Interviewer: The binder covers a mostly helical face of a STAS domain-containing protein from unclassified Bacteroidota, where nonpolar side chains lie beside charged ones. The binder is an antibody Fv, numbered sequentially along each chain.

The target is: MRDLKFKIQPPKKGDKIARLYLAGDLSVNNLADMVIKFREAEKDYDNIEINLGEVAAFDLATIQLLISMKKTCLRHKKKVNFNIDISKDLTKLMNITGFSNIIKSL

The starting design is: VH: QVQLQQSGPELVRPGVSVKISCKGSGYTFTDYSMHWVKQSHAESLEWIGVILVFFGVTNYNQKFKDKATMTVDISSSTAYLELARLTSEDSAIYYCARSEVLGFDFDYWGQGTLVTVSS VL: DIVMTQTPKFLLVSAGDKVTITCKASQSKHIELTWYQQKPGQSPKLLIYYDSRRHAGVPDRFTGSGYGTDFTFTISTVQAEDLAVYFCQQGSGGRATFGGGTKVEIK

Co-folded model of the target and the binder:
Amino acid sequence: MRDLKFKIQPPKKGDKIARLYLAGDLSVNNLADMVIKFREAEKDYDNIEINLGEVAAFDLATIQLLISMKKTCLRHKKKVNFNIDISKDLTKLMNITGFSNIIKSL
Amino acid sequence: QVQLQQSGPELVRPGVSVKISCKGSGYTFTDYSMHWVKQSHAESLEWIGVILVFFGVTNYNQKFKDKATMTVDISSSTAYLELARLTSEDSAIYYCARSEVLGFDFDYWGQGTLVTVSS
Amino acid sequence: DIVMTQTPKFLLVSAGDKVTITCKASQSKHIELTWYQQKPGQSPKLLIYYDSRRHAGVPDRFTGSGYGTDFTFTISTVQAEDLAVYFCQQGSGGRATFGGGTKVEIK
């Protein structure tokens, strides 16, 4: 899966959480497009849940993006939460490179 | 103490290229994006593009895609703007300006670099 | 591309006057508006970000407001040091667009 897949589930009346679902190539290859999507969602919603699933590629560019989203939401007094579901192979790579703690702290 | 220090003015002939530098200090260079802005006169600002410094990912204004090349050298905390095949229409002040990765509010600007293209 | 129409182009005012500058965007989606001040011989300086939020150290007399396509910048009581060109700038779709600027002069 070489393409970025992106979905937004808008908040419902009783649930004020906008849910973003990202799948596929979540790497530097799609960083510019992910930046645009994250900026648009941040502008539109006050409470955001970001779900990464069915991840085919995942790298440090995407980690920087998630950190940046958390910083921007805090600066704008908005809430963001992350659910990161990556393969065992990608998890092992993040452990070897020393980024697991950063991912867990998100 | 955040500072963006640009290279000095350039006086060049038409058809030559020029490369402008912008050195960031007082912050973690890779945590921010760098933008370049052209000012042709007091009431004319044009956005050239942005480079996401960490991985060198660029997004250009289409008007400048064949004119401008943005690069970074992380080891020296320096961003560069190269302007190709200069004409008199390229005479302007060029600014670097930073933002957060997800931001387009430019909180610090360089002092500007005057480029003069003389015939 | 989003066009930013900034009005007026020029204001001549007295110290103590209220200054009002407007910017209108050609499209309404995801507009994030920023206001800058550029004093003679200086680089632009950030005043207002995220439509209405004052940057650190910016005096209370500077305010921004608006939503959708219509944005307003106000100096409640203009001072001599406010002589500058003011620019709006939108950031949408991974791109930035500036308004044409407003030159504010003091009598």

How do they meet?

Designer: Heavy CDR-H2 covers target L31, L60 and A61, while CDR-H3 reaches R39, L65, M69 and R75. The light chain faces target R39, E42, K43 and H76. All structures and outcomes here are computed, with no experimental confirmation.

Interviewer: Is the light Y50E mutant worth pursuing for binding?

Designer: No, it is predicted to bind far worse. The CDR-L2 tyrosine hydrogen-bonds to target E42 and K78 and lies against K43 and H76. Glutamate removes the ring and brings negative charge near E42, which may explain the loss, but the model cannot place this mutant reliably.

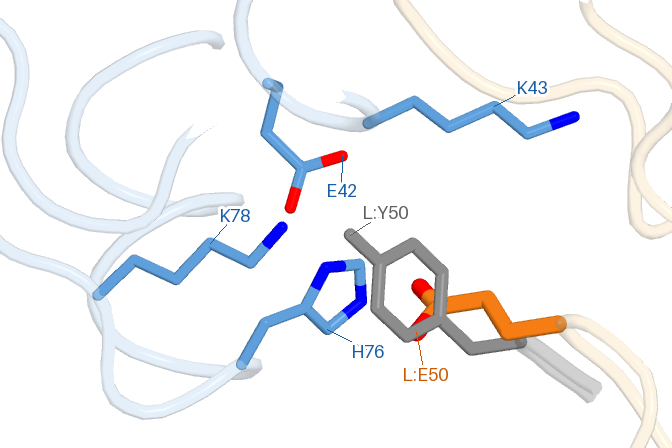
Light Y50E beside target E42, K43, H76 and K78, with the old side chain gray, the new one orange and target residues blue. Dashes in these pictures mark polar contacts in a single prediction; some don't hold up in repeat predictions, and the text doesn't count them.

Interviewer: Will light Y50R let the binder engage more strongly?

Designer: No, far less strongly, the model says. Arginine forms a salt bridge with target E42 but sits near the positive K78, and heavy L102 loses some packing. A site holding both charges probably suits the neutral tyrosine better than either charged replacement.

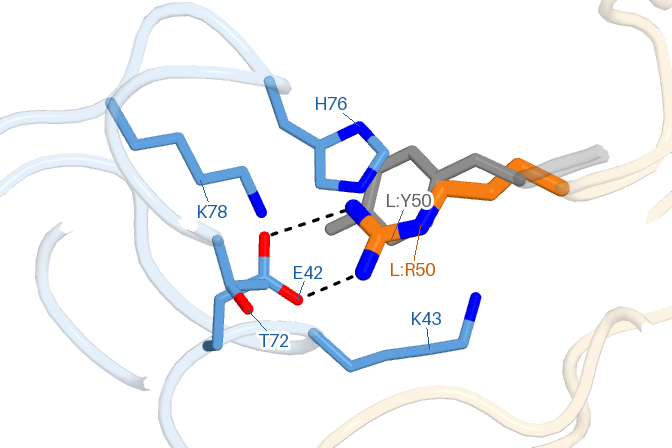
Light Y50R with target E42, K43, H76 and K78.

Interviewer: Do light S92R and G94I together weaken the hold?

Designer: No, the predicted hold is about the same. In CDR-L3, I94 rests on target A32, V35 and I36, a nonpolar patch the glycine hardly reaches. R92 finds no lasting partner, and heavy L102 slips off target S68. Gains and losses may cancel, so neither swap is kept.

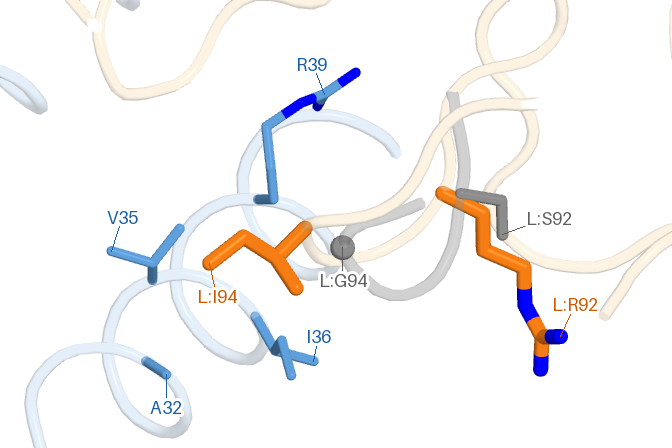
Light S92R and G94I with target A32, V35, I36 and R39.

Interviewer: Do light G91R and G93I make a better binder?

Designer: No, a far worse one by prediction, with no dependable pose. The backbone of G91 hydrogen-bonds to target R39, and G93 grazes I36 and R39. Bulky replacements could crowd this stretch of CDR-L3, and R91 could repel R39, but the effects cannot be separated.

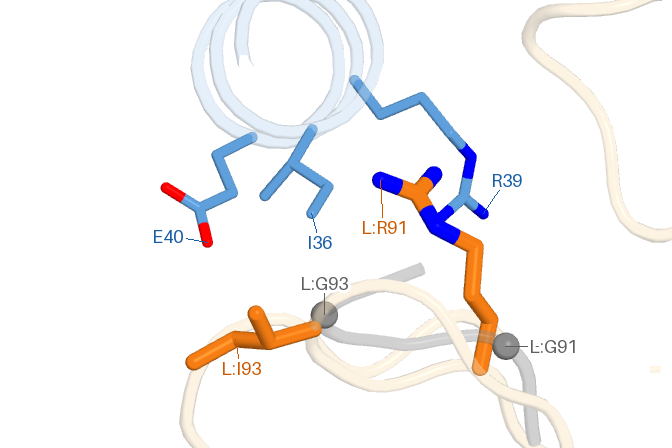
Light G91R and G93I, laid onto the earlier design's pose, with target I36, R39 and E40.

Interviewer: Can heavy T30N with light S92Q out-bind the best design so far?

Designer: No, it is predicted to fall far short. Heavy position 30, in CDR-H1, keeps its backbone hydrogen bond to target Q64. Light Q92 loses the serine's faint touch on R39, and heavy L102 leaves target T72. These small changes don't explain so large a drop.

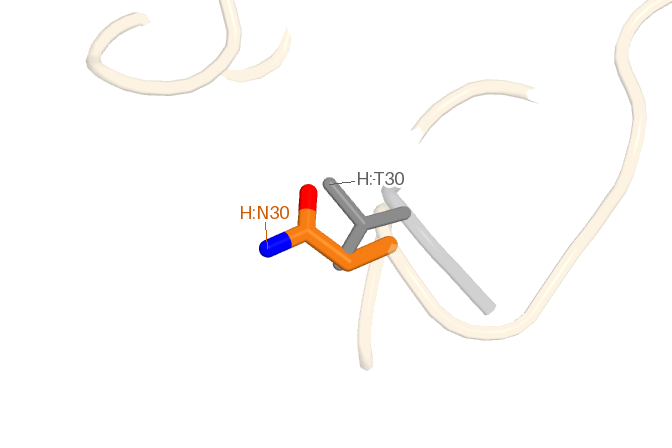
Heavy T30N, with no target residue close enough to be drawn.

Interviewer: Do heavy E100D and L102I push affinity up or down?

Designer: Far down, in the model. In CDR-H3, E100 forms a salt bridge with target R75, while L102 nestles among V35, F38, R39, L65, S68, M69 and T72. Aspartate has less reach and isoleucine branches nearer the backbone. Either might spoil the fit, but no trustworthy pose emerges to check.

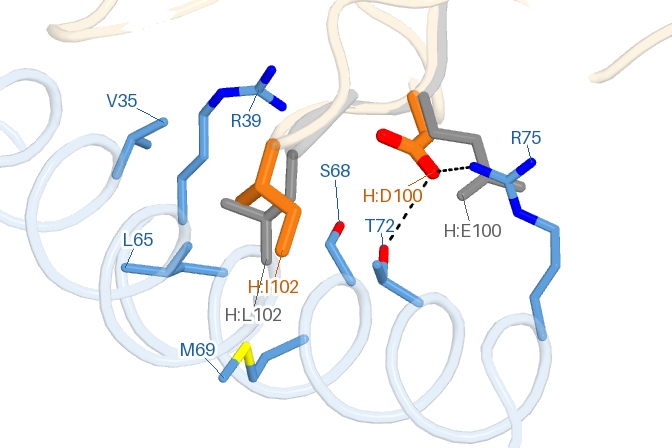
Heavy E100D and L102I with target V35, R39, L65, M69 and R75.

Interviewer: Is heavy F104E worth pursuing?

Designer: No, predicted binding is much worse, and the pose is uncertain. This CDR-H3 phenylalanine lies against target R39. Although glutamate could pair with arginine, the ring probably matters more, covering that side chain or supporting the loop.

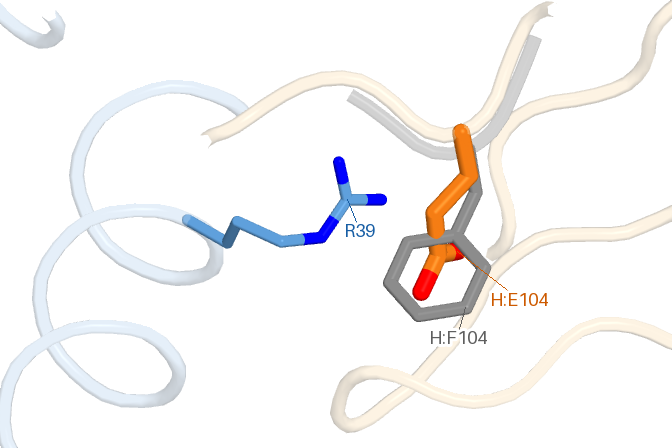
Heavy F104E with target R39.

Interviewer: Will heavy F55L with G103P engage the target more strongly?

Designer: No, far less strongly is the prediction. F55 in CDR-H2 covers target V28, L60 and A61, and G103 in CDR-H3 just brushes R39. Leucine offers less surface and proline restricts the backbone, but the mutant has no reliable placement and neither swap can be singled out.

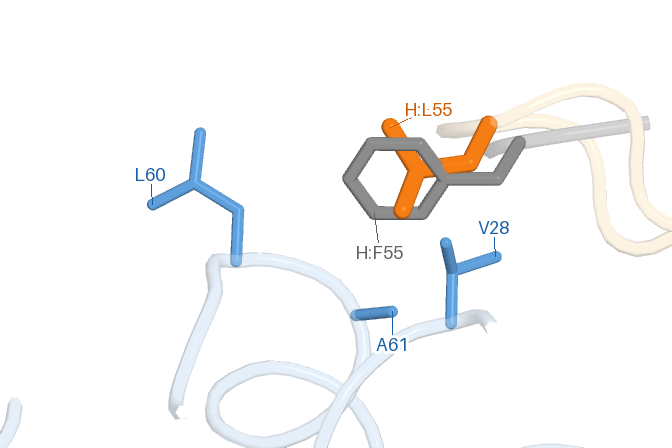
Heavy F55L with target V28, L60 and A61.

Interviewer: Does light R53Y reduce the binder's hold?

Designer: No, the predicted hold becomes firmer, making this the best design so far. The CDR-L2 arginine hydrogen-bonds to the backbone of target R75 and H76. Tyrosine keeps the bond and packing at H76, and heavy V57 gains contact with target A32. A neutral ring may sit more comfortably beside this positively charged stretch.

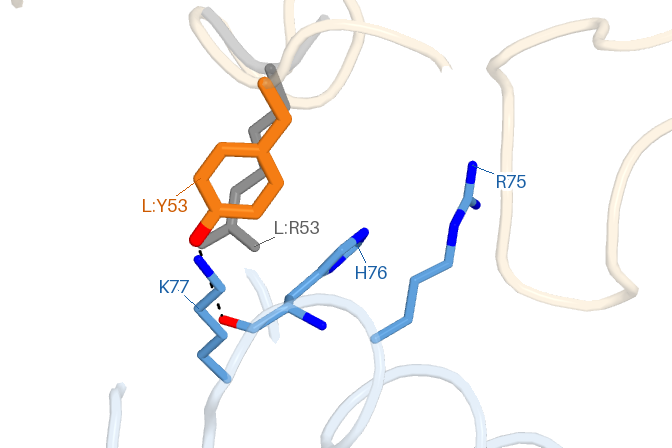
Light R53Y with target R75, H76 and K77.

Interviewer: Does adding light G91S and G94L make a better binder?

Designer: Yes, in the model it does, and both swaps carry forward with Y53. S91 hydrogen-bonds to target R39, as the glycine backbone did, and L94 now covers A32, V35 and I36. Burying that nonpolar patch plausibly helps, though the swaps come together. The gain survives the loss of heavy-chain contacts with target V28, L31 and Q64.

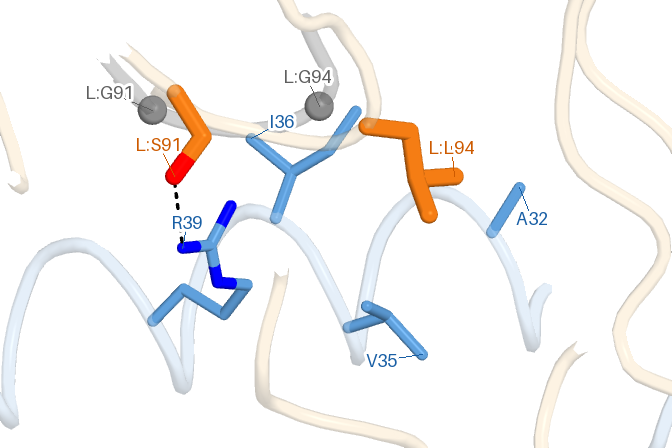
Light G91S and G94L with target A32, V35, I36 and R39.

Interviewer: Can heavy E100Q with light Y53H out-bind that design?

Designer: No, they tie in prediction, so neither swap stays. Q100 still rests against target R75 but loses the salt bridge, and H53 gives up the tyrosine's contacts with H76. Neither interaction seems essential in this design.

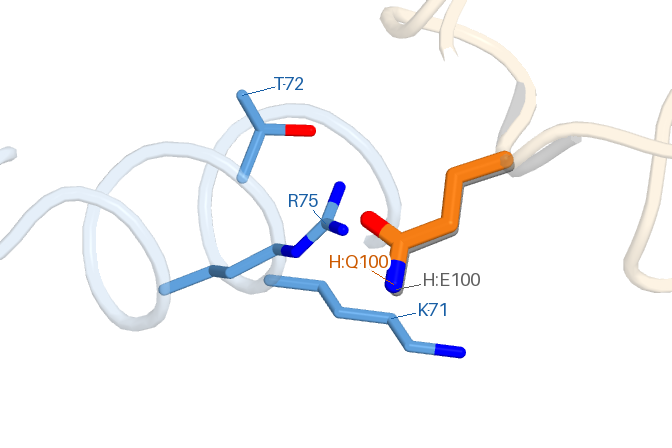
Heavy E100Q with target K71, T72 and R75.

Interviewer: Which way do heavy L102V and G103A push affinity?

Designer: Neither way, the model suggests, and they are not kept. The smaller valine retains target R39, S68, M69 and T72 but no longer reaches V35, F38 or L65. A103 only skims the surface. New hydrogen bonds, from heavy Y32 to target K71 and heavy E100 to target T72, may compensate.

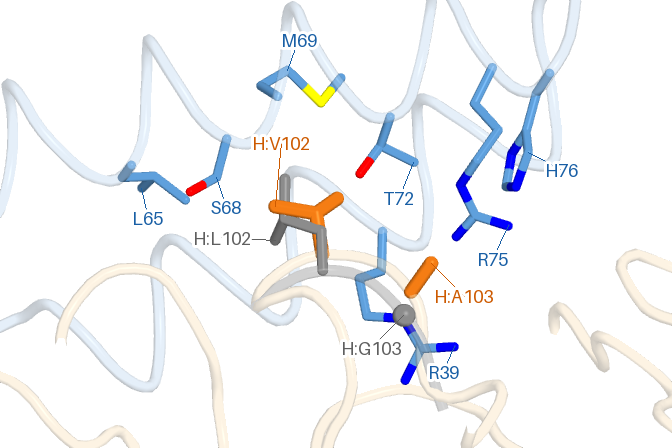
Heavy L102V and G103A with target R39, L65, S68, M69 and T72.

Interviewer: Is heavy F55Y worth pursuing?

Designer: Not for binding, which is predicted to be about unchanged. The phenylalanine by now covers target L31, A61 and Q64, whereas tyrosine covers V28, L31 and A61. Both rings seem to suit this largely nonpolar patch, and the hydroxyl finds no hydrogen bond to the target. F55 stays.

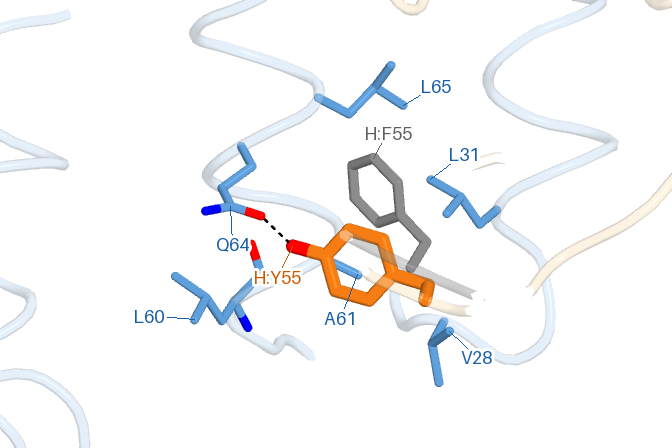
Heavy F55Y with target V28, L31, A61 and Q64.

Interviewer: Will light Y50P give stronger engagement?

Designer: No, weaker engagement is expected. A backbone hydrogen bond to target H76 replaces the tyrosine's bonds to E42 and K78 and its broad packing, and light Y53 loses H76 too. As with glutamate and arginine, the missing ring and hydroxyl are a likely cause.

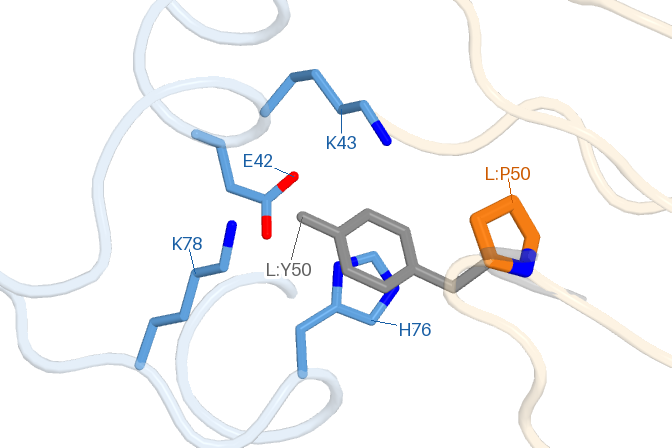
Light Y50P with target E42, K43, H76 and K78.

Interviewer: Does light E32I loosen the hold?

Designer: No, the modelled hold is essentially unaffected. This CDR-L1 glutamate forms a salt bridge with target R39 but sits near the negative E42. Isoleucine removes both attraction and repulsion and leans on K43, apparently an even trade. E32 stays.

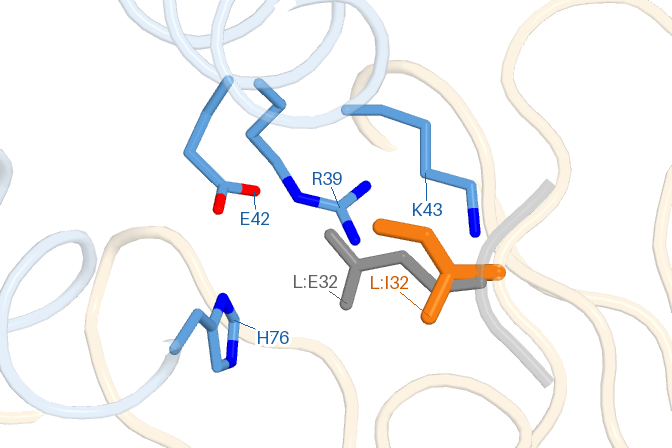
Light E32I with target R39, E42 and K43.

Interviewer: Do heavy D105T and light Y49D make a better binder?

Designer: No, a worse one by prediction. The salt bridge to target R75 moves from heavy 105 in CDR-H3 to light 49 in the framework, where a ring previously lay against the arginine. Light Y50 and Y53 also lose some contact. Relocating the charge apparently doesn't repay these losses, though either swap could be responsible.

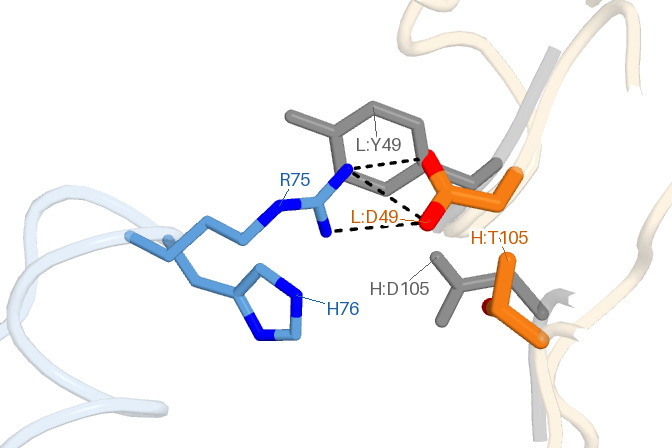
Heavy D105T and light Y49D with target R75 and H76.

Interviewer: Can light Y53R with S91G out-bind the best design so far?

Designer: No, the prediction is a tie, so Y53 and S91 remain. R53 again bonds to the backbone of target R75 and H76, while G91 only brushes R39. This mutant differs from the start solely by light G94L, which suggests that the leucine can sustain the gain without the other swaps.

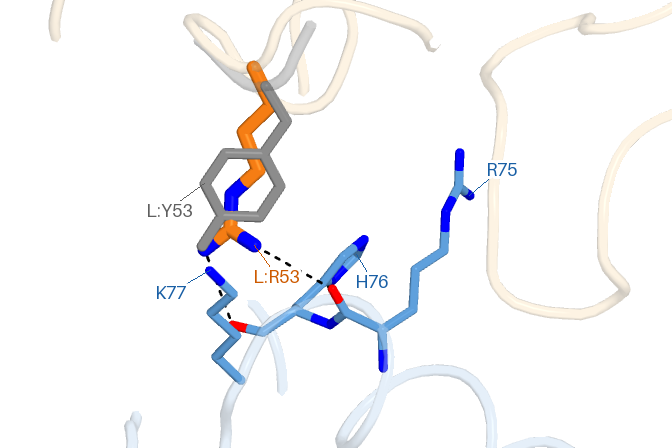
Light Y53R with target R75, H76 and K77.

Interviewer: Which design is best overall?

Designer: The one with light R53Y, G91S and G94L. It is predicted to bind far better than the start, with a confidently modelled interface.

Its sequence is: VH: QVQLQQSGPELVRPGVSVKISCKGSGYTFTDYSMHWVKQSHAESLEWIGVILVFFGVTNYNQKFKDKATMTVDISSSTAYLELARLTSEDSAIYYCARSEVLGFDFDYWGQGTLVTVSS VL: DIVMTQTPKFLLVSAGDKVTITCKASQSKHIELTWYQQKPGQSPKLLIYYDSYRHAGVPDRFTGSGYGTDFTFTISTVQAEDLAVYFCQQSSGLRATFGGGTKVEIK

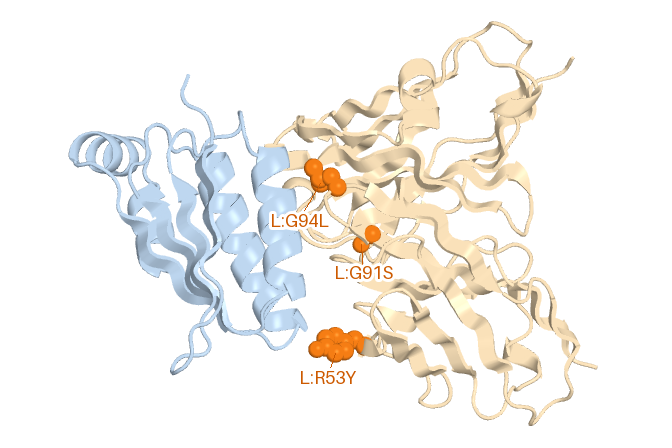
The final complex, with the target pale blue, the binder pale orange and side chains that differ from the start as orange spheres.

Interviewer: What does this target want from a binder?

Designer: The predictions favor nonpolar cover for its helices: leucine at light 94 over target A32, V35 and I36, an aromatic ring at heavy 55 near L31 and A61, and leucine at heavy 102, where valine is tolerated alongside A103. Among the charged residues they favor rings too, with tyrosine at light 50 between target E42 and K78 and phenylalanine at heavy 104 against R39. Tyrosine at light 53 helps initially but seems dispensable later.

They also favor small residues at light 91 and 93, and keeping heavy D105 and light Y49 around target R75, though that evidence comes from paired swaps. The salt bridges from heavy E100 and light E32 appear negotiable. Avoid charge or proline at light 50, glutamate at heavy 104, and trading a well-packed ring for a possible salt bridge.